# Mutating an antibody against SdhE

The target is SdhE, an FAD assembly factor from an unclassified gammaproteobacterium. Its site combines helices and loops, with an exposed tryptophan among several basic side chains.

Target sequence: MLVDNISKLRWRCRRGMRELDSVLINFLDNFFVDLNQEEKEMFASLLELPDPDLHSFILGNKLSDNEVLVNLLKLIRSSIKSIN

The binder is an antibody Fv with a heavy chain (HC) and a light chain (LC), each numbered sequentially.

Starting binder: VH: QVQLQQPGTELVKPGASVKLSCKASGYTSTRDAVHWVKQRPGQGLEWIGHIDPEDDYTNYNEKFKRMATLTVDKSSSTAYMQLSSLTSEDSAVYYCARDNNDKYKSLVYWGQGTSVTVSS VL: EIQMTQTTSSLSASLGDRVTISCRASQDISGYVNWYQQKPDGTVKLLIYYADNLHSGVPSRFSGSGSGTDYSLTISNLEQEDIATYFCQQYYSDEFTFGGGTKLEIK

This is the structural model for those sequences.
Amino acid sequence: MLVDNISKLRWRCRRGMRELDSVLINFLDNFFVDLNQEEKEMFASLLELPDPDLHSFILGNKLSDNEVLVNLLKLIRSSIKSIN
Amino acid sequence: QVQLQQPGTELVKPGASVKLSCKASGYTSTRDAVHWVKQRPGQGLEWIGHIDPEDDYTNYNEKFKRMATLTVDKSSSTAYMQLSSLTSEDSAVYYCARDNNDKYKSLVYWGQGTSVTVSS
Amino acid sequence: EIQMTQTTSSLSASLGDRVTISCRASQDISGYVNWYQQKPDGTVKLLIYYADNLHSGVPSRFSGSGSGTDYSLTISNLEQEDIATYFCQQYYSDEFTFGGGTKLEIK
């Protein structure tokens, strides 16, 4: 499964936008392992979005009705403060 | 500016292997992947695969998965592709290229290509 | 795998013309298309990335467009140096694929 292949997930985190890529890769390398399976699958699904949508969720203020995604976005956005 | 240096020609006998090199000079990032592309005479471009120097992650086109092996020597900034069990259908020009992390995995830097001829 | 189809394999045009080269994907690829120029001597250069972004140093007479499955490269005001073969390439999937190429000749 994709969530079991960290290197493939890291390849998919490369979007070509320096800030977005740094957030995604930092989260993958430092926080992803602590996610439950449902959250891991949501992260993998998030990487399937087109870049504008992904950017709006991660770096913008886009909201979702999906409770798993809402909780995941809180974790990702919280992790931004750990980036130098 | 990045430059990718490839040998111009390789002559190989059927059934043998060849190891093609792609040496980078100039600034390179450890996150910029090295890609390999095949072109037979008069034909289009075929993507073979890539390798990421940072973690040695590889992806291959399924067509080439059993015959191509990609490696990187970070100390010499040289990527390699080994092609095994060559036949005349493998006679082609083989390009290396590097993508750019800031340009959406686009192949920004290209080598000049190595012409491989498989003949007895 | 995702197939990229360039139905026009060769194209003749005059200096100063505007030409459009088409590329169609076998599925929606969300704009994840690059365009390359290969000169007759074999030299390959990136022209357009992410469907419509002009790579630095590429003349502004080149432009890209499209969405979904249908993408185009447009060359306005053709010059002699534009004699080349043009390839689209998708990076939507982990396995990249190129279109078959469109050879442009100046008559």
């Amino acid at each position: 499964m994709l969530v079991d292949n960290i290197s493939k997930l890291r390849w998919r985190c490369r979007r070509g936008m320096r800030e977005l890529d740094s957030v995604l890769i930092n989260f993958l390398d430092n926080f992803f392992v602590d996610l439950n399976q449902e959250e891991k699958e949501m992260f993998a699904s998030l990487l399937e979005l087109p870049d504008p949508d992904l950017h709006s969720f991660i770096l913008g203020n886009k909201l979702s009705d999906n409770e798993v995604l809402v909780n995941l976005l809180k974790l990702i956005r919280s992790s931004i403060k750990s980036i130098n | 500016q990045v430059q990718l240096q490839q040998p111009g020609t390789e002559l190989v006998k059927p059934g043998a292997s060849v190891k093609l090199s792609c040496k980078a000079s100039g600034y390179t990032s450890t996150r910029d992947a090295v890609h390999w592309v095949k072109q037979r005479p008069g034909q289009g471009l075929e993507w073979i695969g890539h390798i990421d120097p940072e973690d040695d992650y590889t992806n291959y086109n399924e067509k080439f998965k059993r015959m191509a092996t990609l490696t990187v020597d970070k100390s010499s900034s040289t990527a390699y592709m080994q092609l095994s069990s060559l036949t005349s259908e493998d006679s082609a020009v083989y390009y290396c290229a590097r993508d750019n992390n800031d340009k959406y995995k686009s192949l920004v830097y290209w080598g000049q290509g190595t012409s491989v001829t498989v003949s007895s | 795998e995702i197939q990229m189809t360039q139905t026009t394999s060769s194209l003749s045009a005059s200096l100063g013309d505007r030409v459009t080269i088409s590329c169609r994907a076998s599925q929606d690829i969300s704009g994840y298309v690059n365009w390359y120029q290969q000169k007759p001597d074999g030299t390959v250069k990136l022209l357009i990335y992410y469907a419509d972004n002009l790579h630095s140093g590429v003349p502004s007479r080149f432009s890209g467009s499209g969405s979904g499955t249908d993408y185009s490269l447009t060359i306005s005001n053709l010059e002699q140096e534009d004699i080349a073969t043009y390839f689209c390439q998708q990076y939507y999937s982990d396995e990249f694929t190129f279109g078959g190429g469109t050879k442009l000749e100046i008559k």

Residues without an HC or LC label belong to the target. All structures and binding outcomes here are computed, not measured. Each mutant is built on the reference, the best design so far.

## HC R31Y + HC N101K

Problem: HC Arg31 hydrogen-bonds to Arg14 through its backbone, and HC Asn101 also bonds to Arg14. How would a binder with both mutations fare?

Solution: Likely on par with the reference, which stays. HC Tyr31 keeps the backbone bond, while HC Lys101 only grazes Asp21. Arg14 switches its salt bridge from HC Asp99 to HC Asp52, perhaps an even trade.

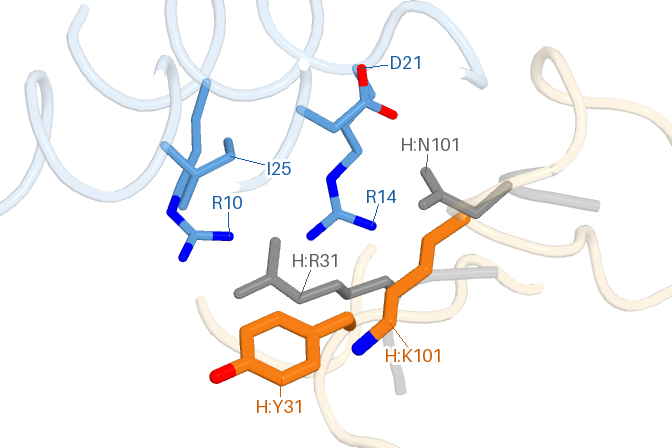
HC R31Y + HC N101K near Arg14 and Asp21, with old side chains gray, new ones orange and target residues blue. Throughout, dashed lines are the polar contacts of just the one model drawn; the description keeps to bonds found in a majority of the models.

## LC D94Q

Problem: LC Asp94, in CDR-L3, forms salt bridges with Lys8 and Arg12. What's the verdict on glutamine?

Solution: Unfavourable, with weaker predicted binding. The mutant cannot be placed reliably, but a neutral amide presumably cannot replace the charge pairing.

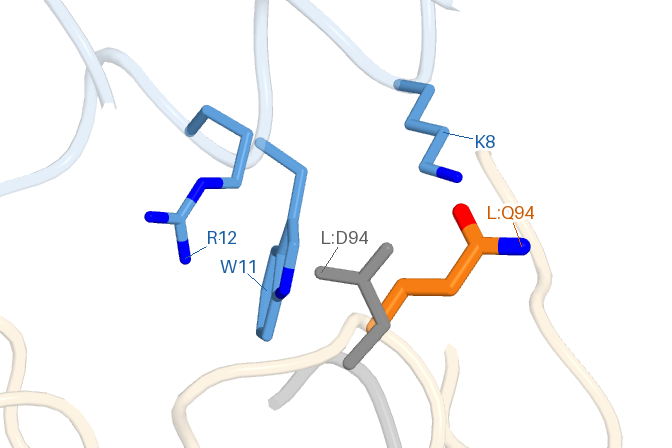
LC D94Q with Lys8, Trp11 and Arg12.

## HC A33Y + LC D94W

Problem: HC Ala33 rests against Trp11, and LC Asp94 pairs with Lys8 and Arg12. True or false: these mutations change binding very little.

Solution: False; predicted binding deteriorates sharply, and the pose is uncertain. Crowding at Trp11 and the lost charge are both plausible causes.

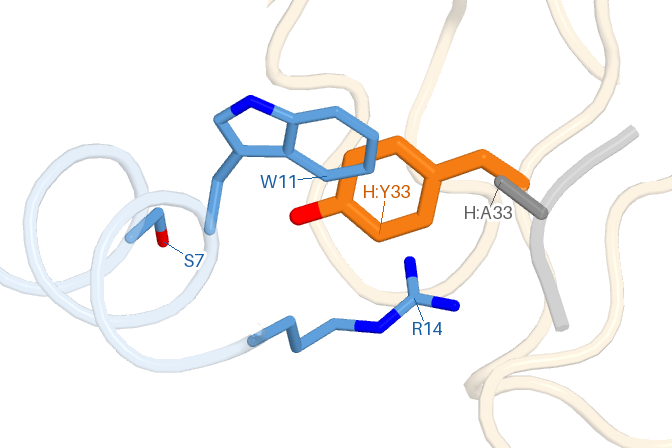
HC A33Y with Ser7, Trp11 and Arg14.

## HC Y104P + LC S30Y

Problem: HC Tyr104, in CDR-H3, lies against Arg15 and Met17, while LC Ser30 grazes Pro50. Which binds more strongly, mutant or reference?

Solution: The mutant is predicted to be stronger and becomes the reference. HC Pro104 fits along Arg14, Arg15 and Gly16, and LC Tyr30 and LC Tyr32 both meet Pro50. This packing may outweigh the contacts HC Asn101 and HC Lys105 lose with Arg14, though neither mutation can claim sole credit.

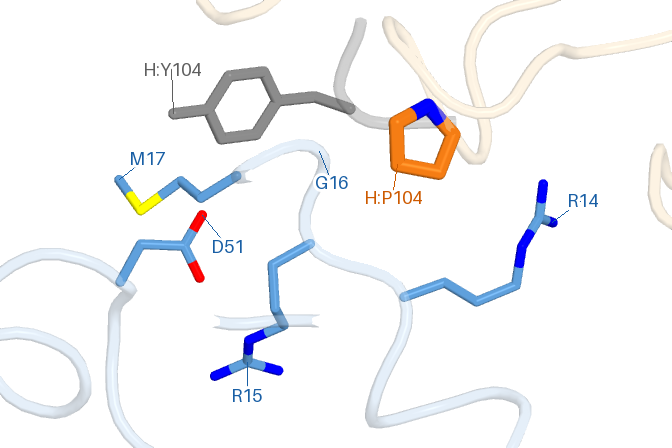
HC Y104P beside Arg14, Arg15, Gly16 and Met17.

## HC H50D

Problem: HC His50, in CDR-H2, sits against Trp11. Would aspartate strengthen the grip?

Solution: No, the predicted grip weakens. HC Asp50 hardly reaches Trp11, HC Ala33 loses it, and HC Asp55 loses its salt bridge to Arg10. LC Asp94 gains contact with Trp11, but a carboxylate is probably a poor substitute for histidine's ring.

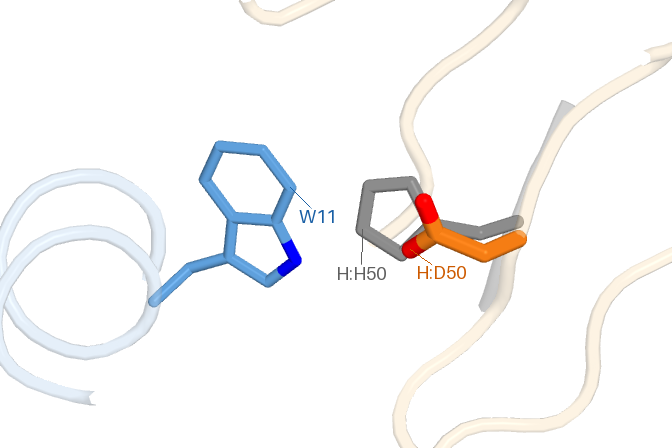
HC H50D beside Trp11.

## HC P104L

Problem: HC Pro104 follows the loop from Arg14 to Gly16. What's leucine likely to do to binding?

Solution: Likely diminish it. HC Leu104 contacts only Gly16, suggesting that proline's compact ring fits this loop better.

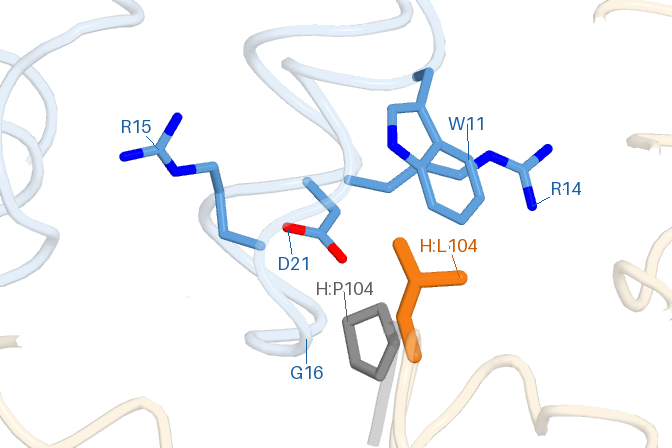
HC P104L with Arg14, Arg15 and Gly16.

## HC R31W

Problem: In the current reference, HC Arg31 only brushes Arg14. Were the binder to carry tryptophan here, how would it fare?

Solution: Likely on par with the reference, which stays. HC Trp31 leans on Arg10 and bonds to Arg14 through its backbone. As with tyrosine earlier, a ring here brings no evident gain.

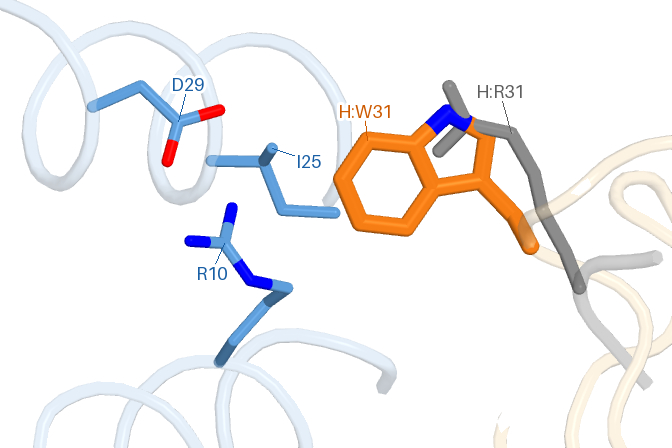
HC R31W with Arg10, Ile25 and Asp29.

## HC P104Y

Problem: HC Pro104 contacts Arg14, Arg15 and Gly16. What's the verdict on restoring tyrosine while keeping LC Tyr30?

Solution: Unfavourable, with weaker predicted binding, so proline contributes in its own right. HC Tyr104 covers Arg15 through Met17 and bonds to the Gly16 backbone. HC Asn101 and HC Lys105 regain Arg14, though LC Tyr32 loses Pro50. The added contacts don't explain the decline; proline may help by stiffening CDR-H3.

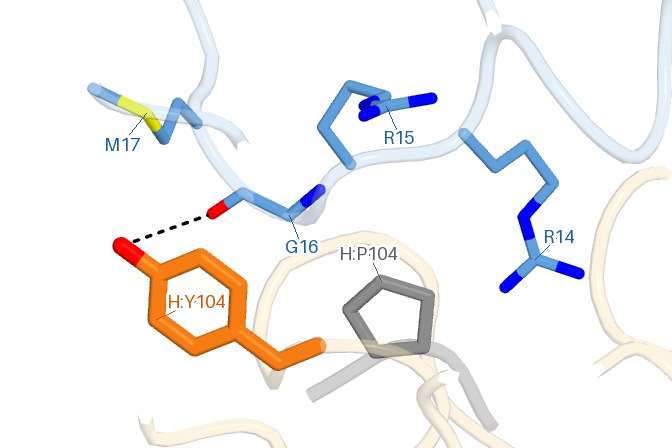
HC P104Y with Arg14, Arg15, Gly16 and Met17.

## HC D52R

Problem: HC Asp52, in CDR-H2, touches Trp11. True or false: arginine changes binding very little.

Solution: False; predicted binding deteriorates greatly, with no trustworthy pose. A long, positive side chain may crowd Trp11 and repel Arg10 and Arg14.

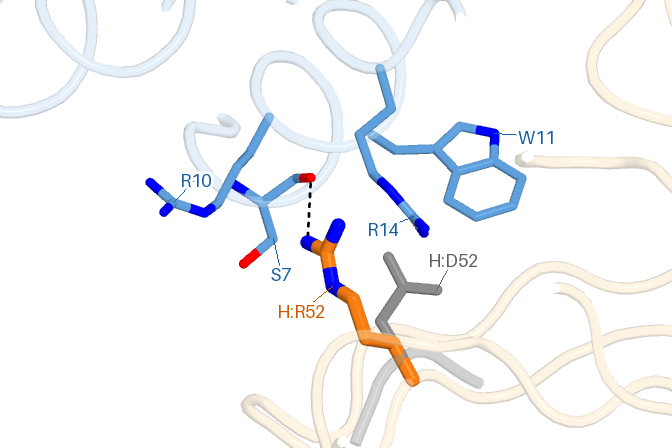
HC D52R with Arg10, Trp11 and Arg14.

## HC H50Y

Problem: HC His50 contacts Trp11. Rank the tyrosine mutant against the reference: which binds more strongly?

Solution: The reference is predicted to. HC Tyr50 still meets Trp11 and LC Asp94 gains packing against Lys8, but HC Tyr57 loses Trp11. The larger ring may displace its neighbour.

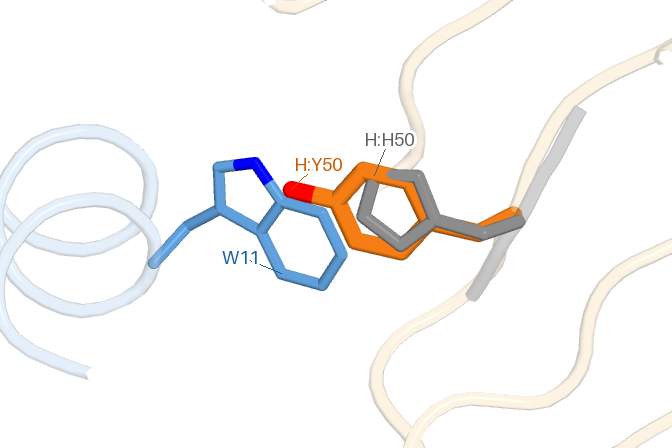
HC H50Y beside Trp11.

## LC D94Y

Problem: LC Asp94 bridges Lys8 and Arg12. Would tyrosine strengthen the grip?

Solution: No, it is expected to weaken it. LC Tyr94 finds no lasting contact, and LC Tyr32 slips off Pro50. As with glutamine, the missing negative charge is the likely cause.

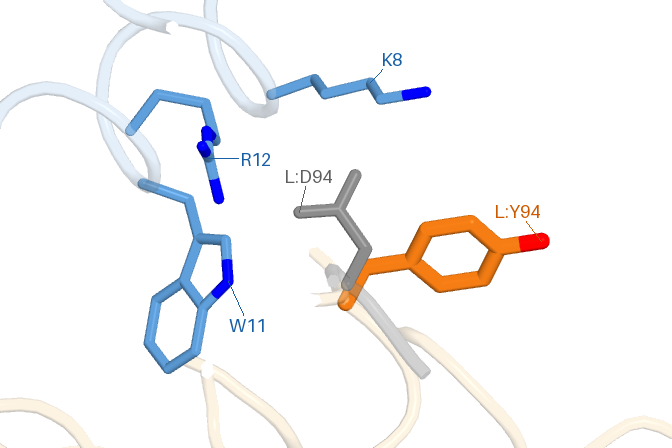
LC D94Y with Lys8, Trp11 and Arg12.

## LC Y32L + LC D94F

Problem: LC Tyr32 lies against Pro50 and Asp51, hydrogen-bonding to the latter's side chain and backbone. LC Asp94 pairs with Lys8 and Arg12. What are these mutations likely to do?

Solution: Likely diminish binding severely, and no reliable pose emerges. Neither new side chain can make those polar interactions, but their separate costs are unknown.

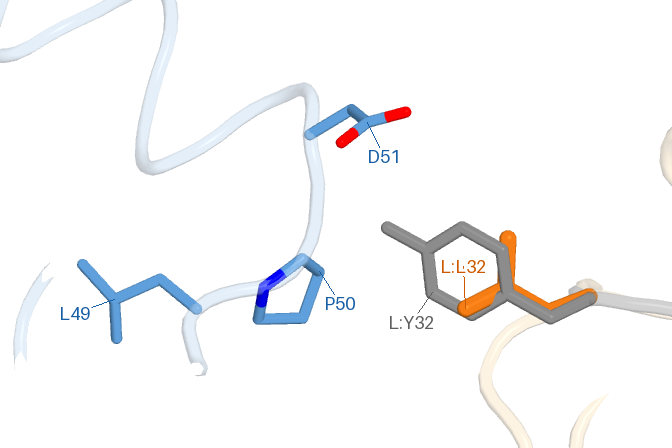
LC Y32L with Leu49, Pro50 and Asp51, the mutant overlaid on the earlier design's pose.

## LC G31K

Problem: LC Gly31, in CDR-L1, has no stable contact with the target. How would a binder with lysine here fare?

Solution: Likely better than the reference, which it replaces. LC Lys31 makes no stable contact either, so the contacts don't explain the gain. Replacing glycine might steady the loop.

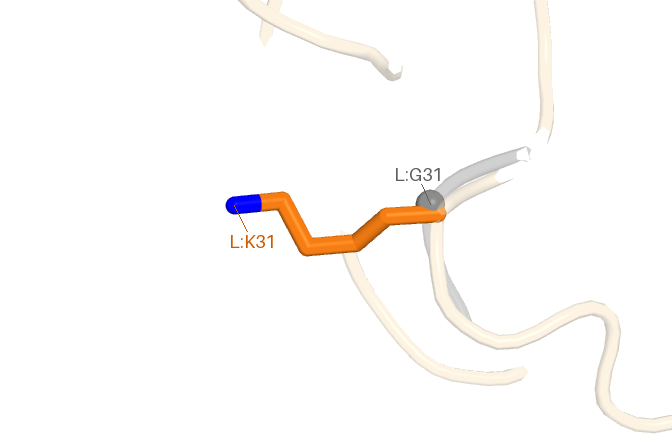
LC G31K, with no target residue close enough to draw.

## LC Y30L

Problem: LC Tyr30 rests on Pro50. What's the verdict on leucine?

Solution: Unfavourable, with weaker predicted binding. LC Leu30 still touches Pro50, but a flat aromatic face probably suits the proline ring better.

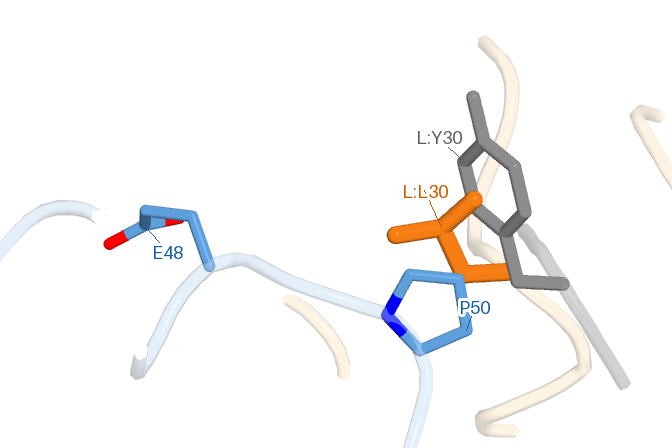
LC Y30L with Glu48 and Pro50.

## HC D52S

Problem: HC Asp52 sits against Trp11. True or false: serine changes binding very little.

Solution: False; predicted binding improves, and this mutant becomes the reference. HC Ser52 only skims Trp11, so the gain may come from relieving crowding or removing a charge beside the indole ring.

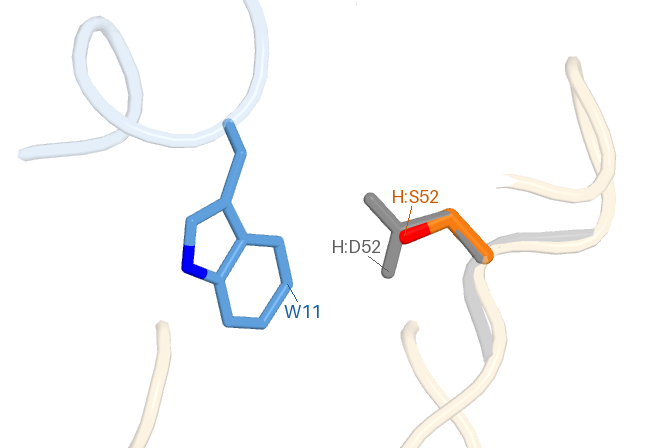
HC D52S beside Trp11.

## HC Y57R

Problem: HC Tyr57, in CDR-H2, covers Ser7, Lys8 and Trp11. Which binds more strongly, the arginine mutant or the reference?

Solution: The reference, by a wide predicted margin. The mutant's pose is uncertain, but it probably suffers from losing a ring and adding positive charge near Lys8.

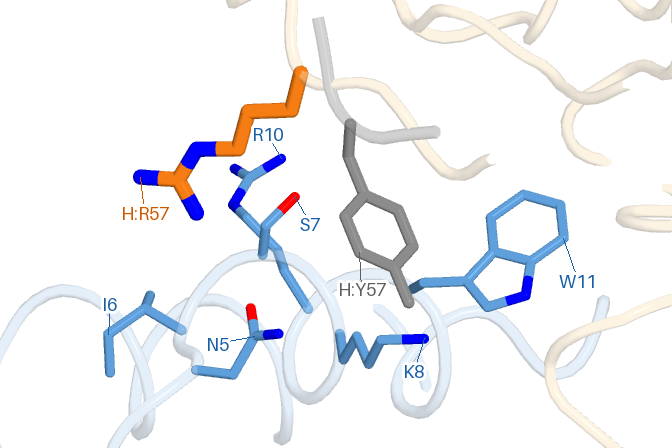
HC Y57R with Ser7, Lys8, Arg10 and Trp11.

## HC D55Q + LC Y30L

Problem: HC Asp55 hydrogen-bonds to Ser7 and forms a salt bridge with Arg10, while LC Tyr30 rests on Pro50. Would these mutations strengthen the grip?

Solution: No, the predicted grip is far weaker. HC Gln55 lies against Arg10, Trp11 and Arg14, and its backbone and that of HC Asp56 bond to Ser7, but the salt bridge is gone. LC Leu30 keeps Pro50, while LC Tyr32 loses it and HC Arg31 loses its bond to Arg14. LC Y30L alone cost less, so the missing bridge probably adds to the damage.

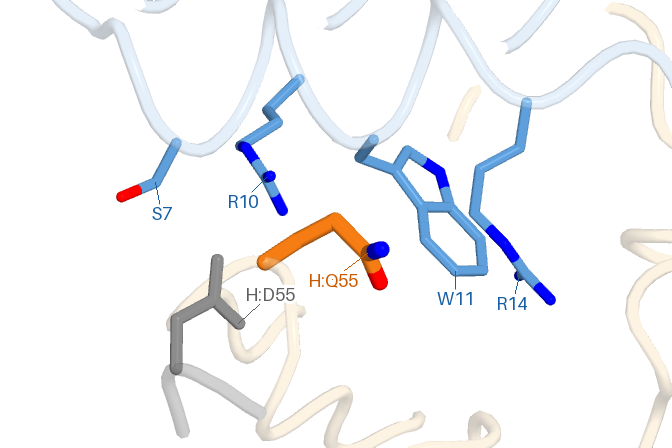
HC D55Q with Ser7, Arg10, Trp11 and Arg14, the old binder overlaid on the new pose.

## The final design

The best design carries HC D52S + HC Y104P + LC S30Y + LC G31K. It is predicted to bind far better than the start, with a confidently modelled interface.

Final binder: VH: QVQLQQPGTELVKPGASVKLSCKASGYTSTRDAVHWVKQRPGQGLEWIGHISPEDDYTNYNEKFKRMATLTVDKSSSTAYMQLSSLTSEDSAVYYCARDNNDKPKSLVYWGQGTSVTVSS VL: EIQMTQTTSSLSASLGDRVTISCRASQDIYKYVNWYQQKPDGTVKLLIYYADNLHSGVPSRFSGSGSGTDYSLTISNLEQEDIATYFCQQYYSDEFTFGGGTKLEIK

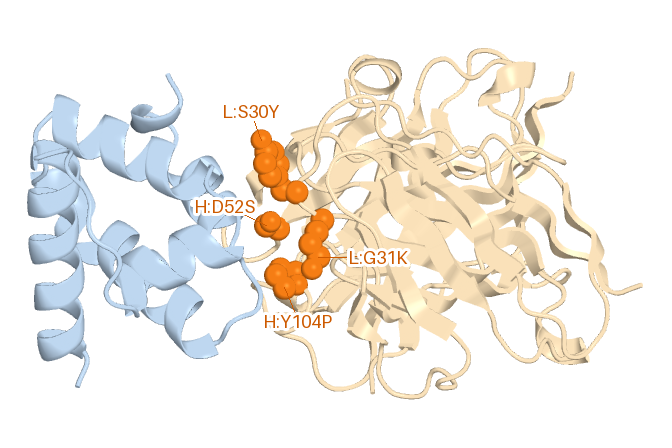
The final complex, with the target pale blue, the binder pale orange and the changed side chains as orange spheres.

## What SdhE wants from a binder

The predictions favour a close fit around Trp11, supplied by HC Ala33, HC His50, HC Tyr57, HC Lys105 and LC Phe96, with a small, neutral serine at HC 52. They also favour acidic partners for the basic residues: LC Asp94 for Lys8 and Arg12, and probably HC Asp55 for Arg10. HC Asp99 pairs with Arg14, though it was never mutated.

Proline at HC 104 suits the loop from Arg14 to Gly16, and tyrosines at LC 30 and LC 32 cover Pro50, the latter also bonding to Asp51. Lysine at LC 31 helps for unclear reasons, while HC 31 appears tolerant.

The models argue against arginine at HC 52 or HC 57, aspartate or tyrosine at HC 50, and giving up the charge at LC 94.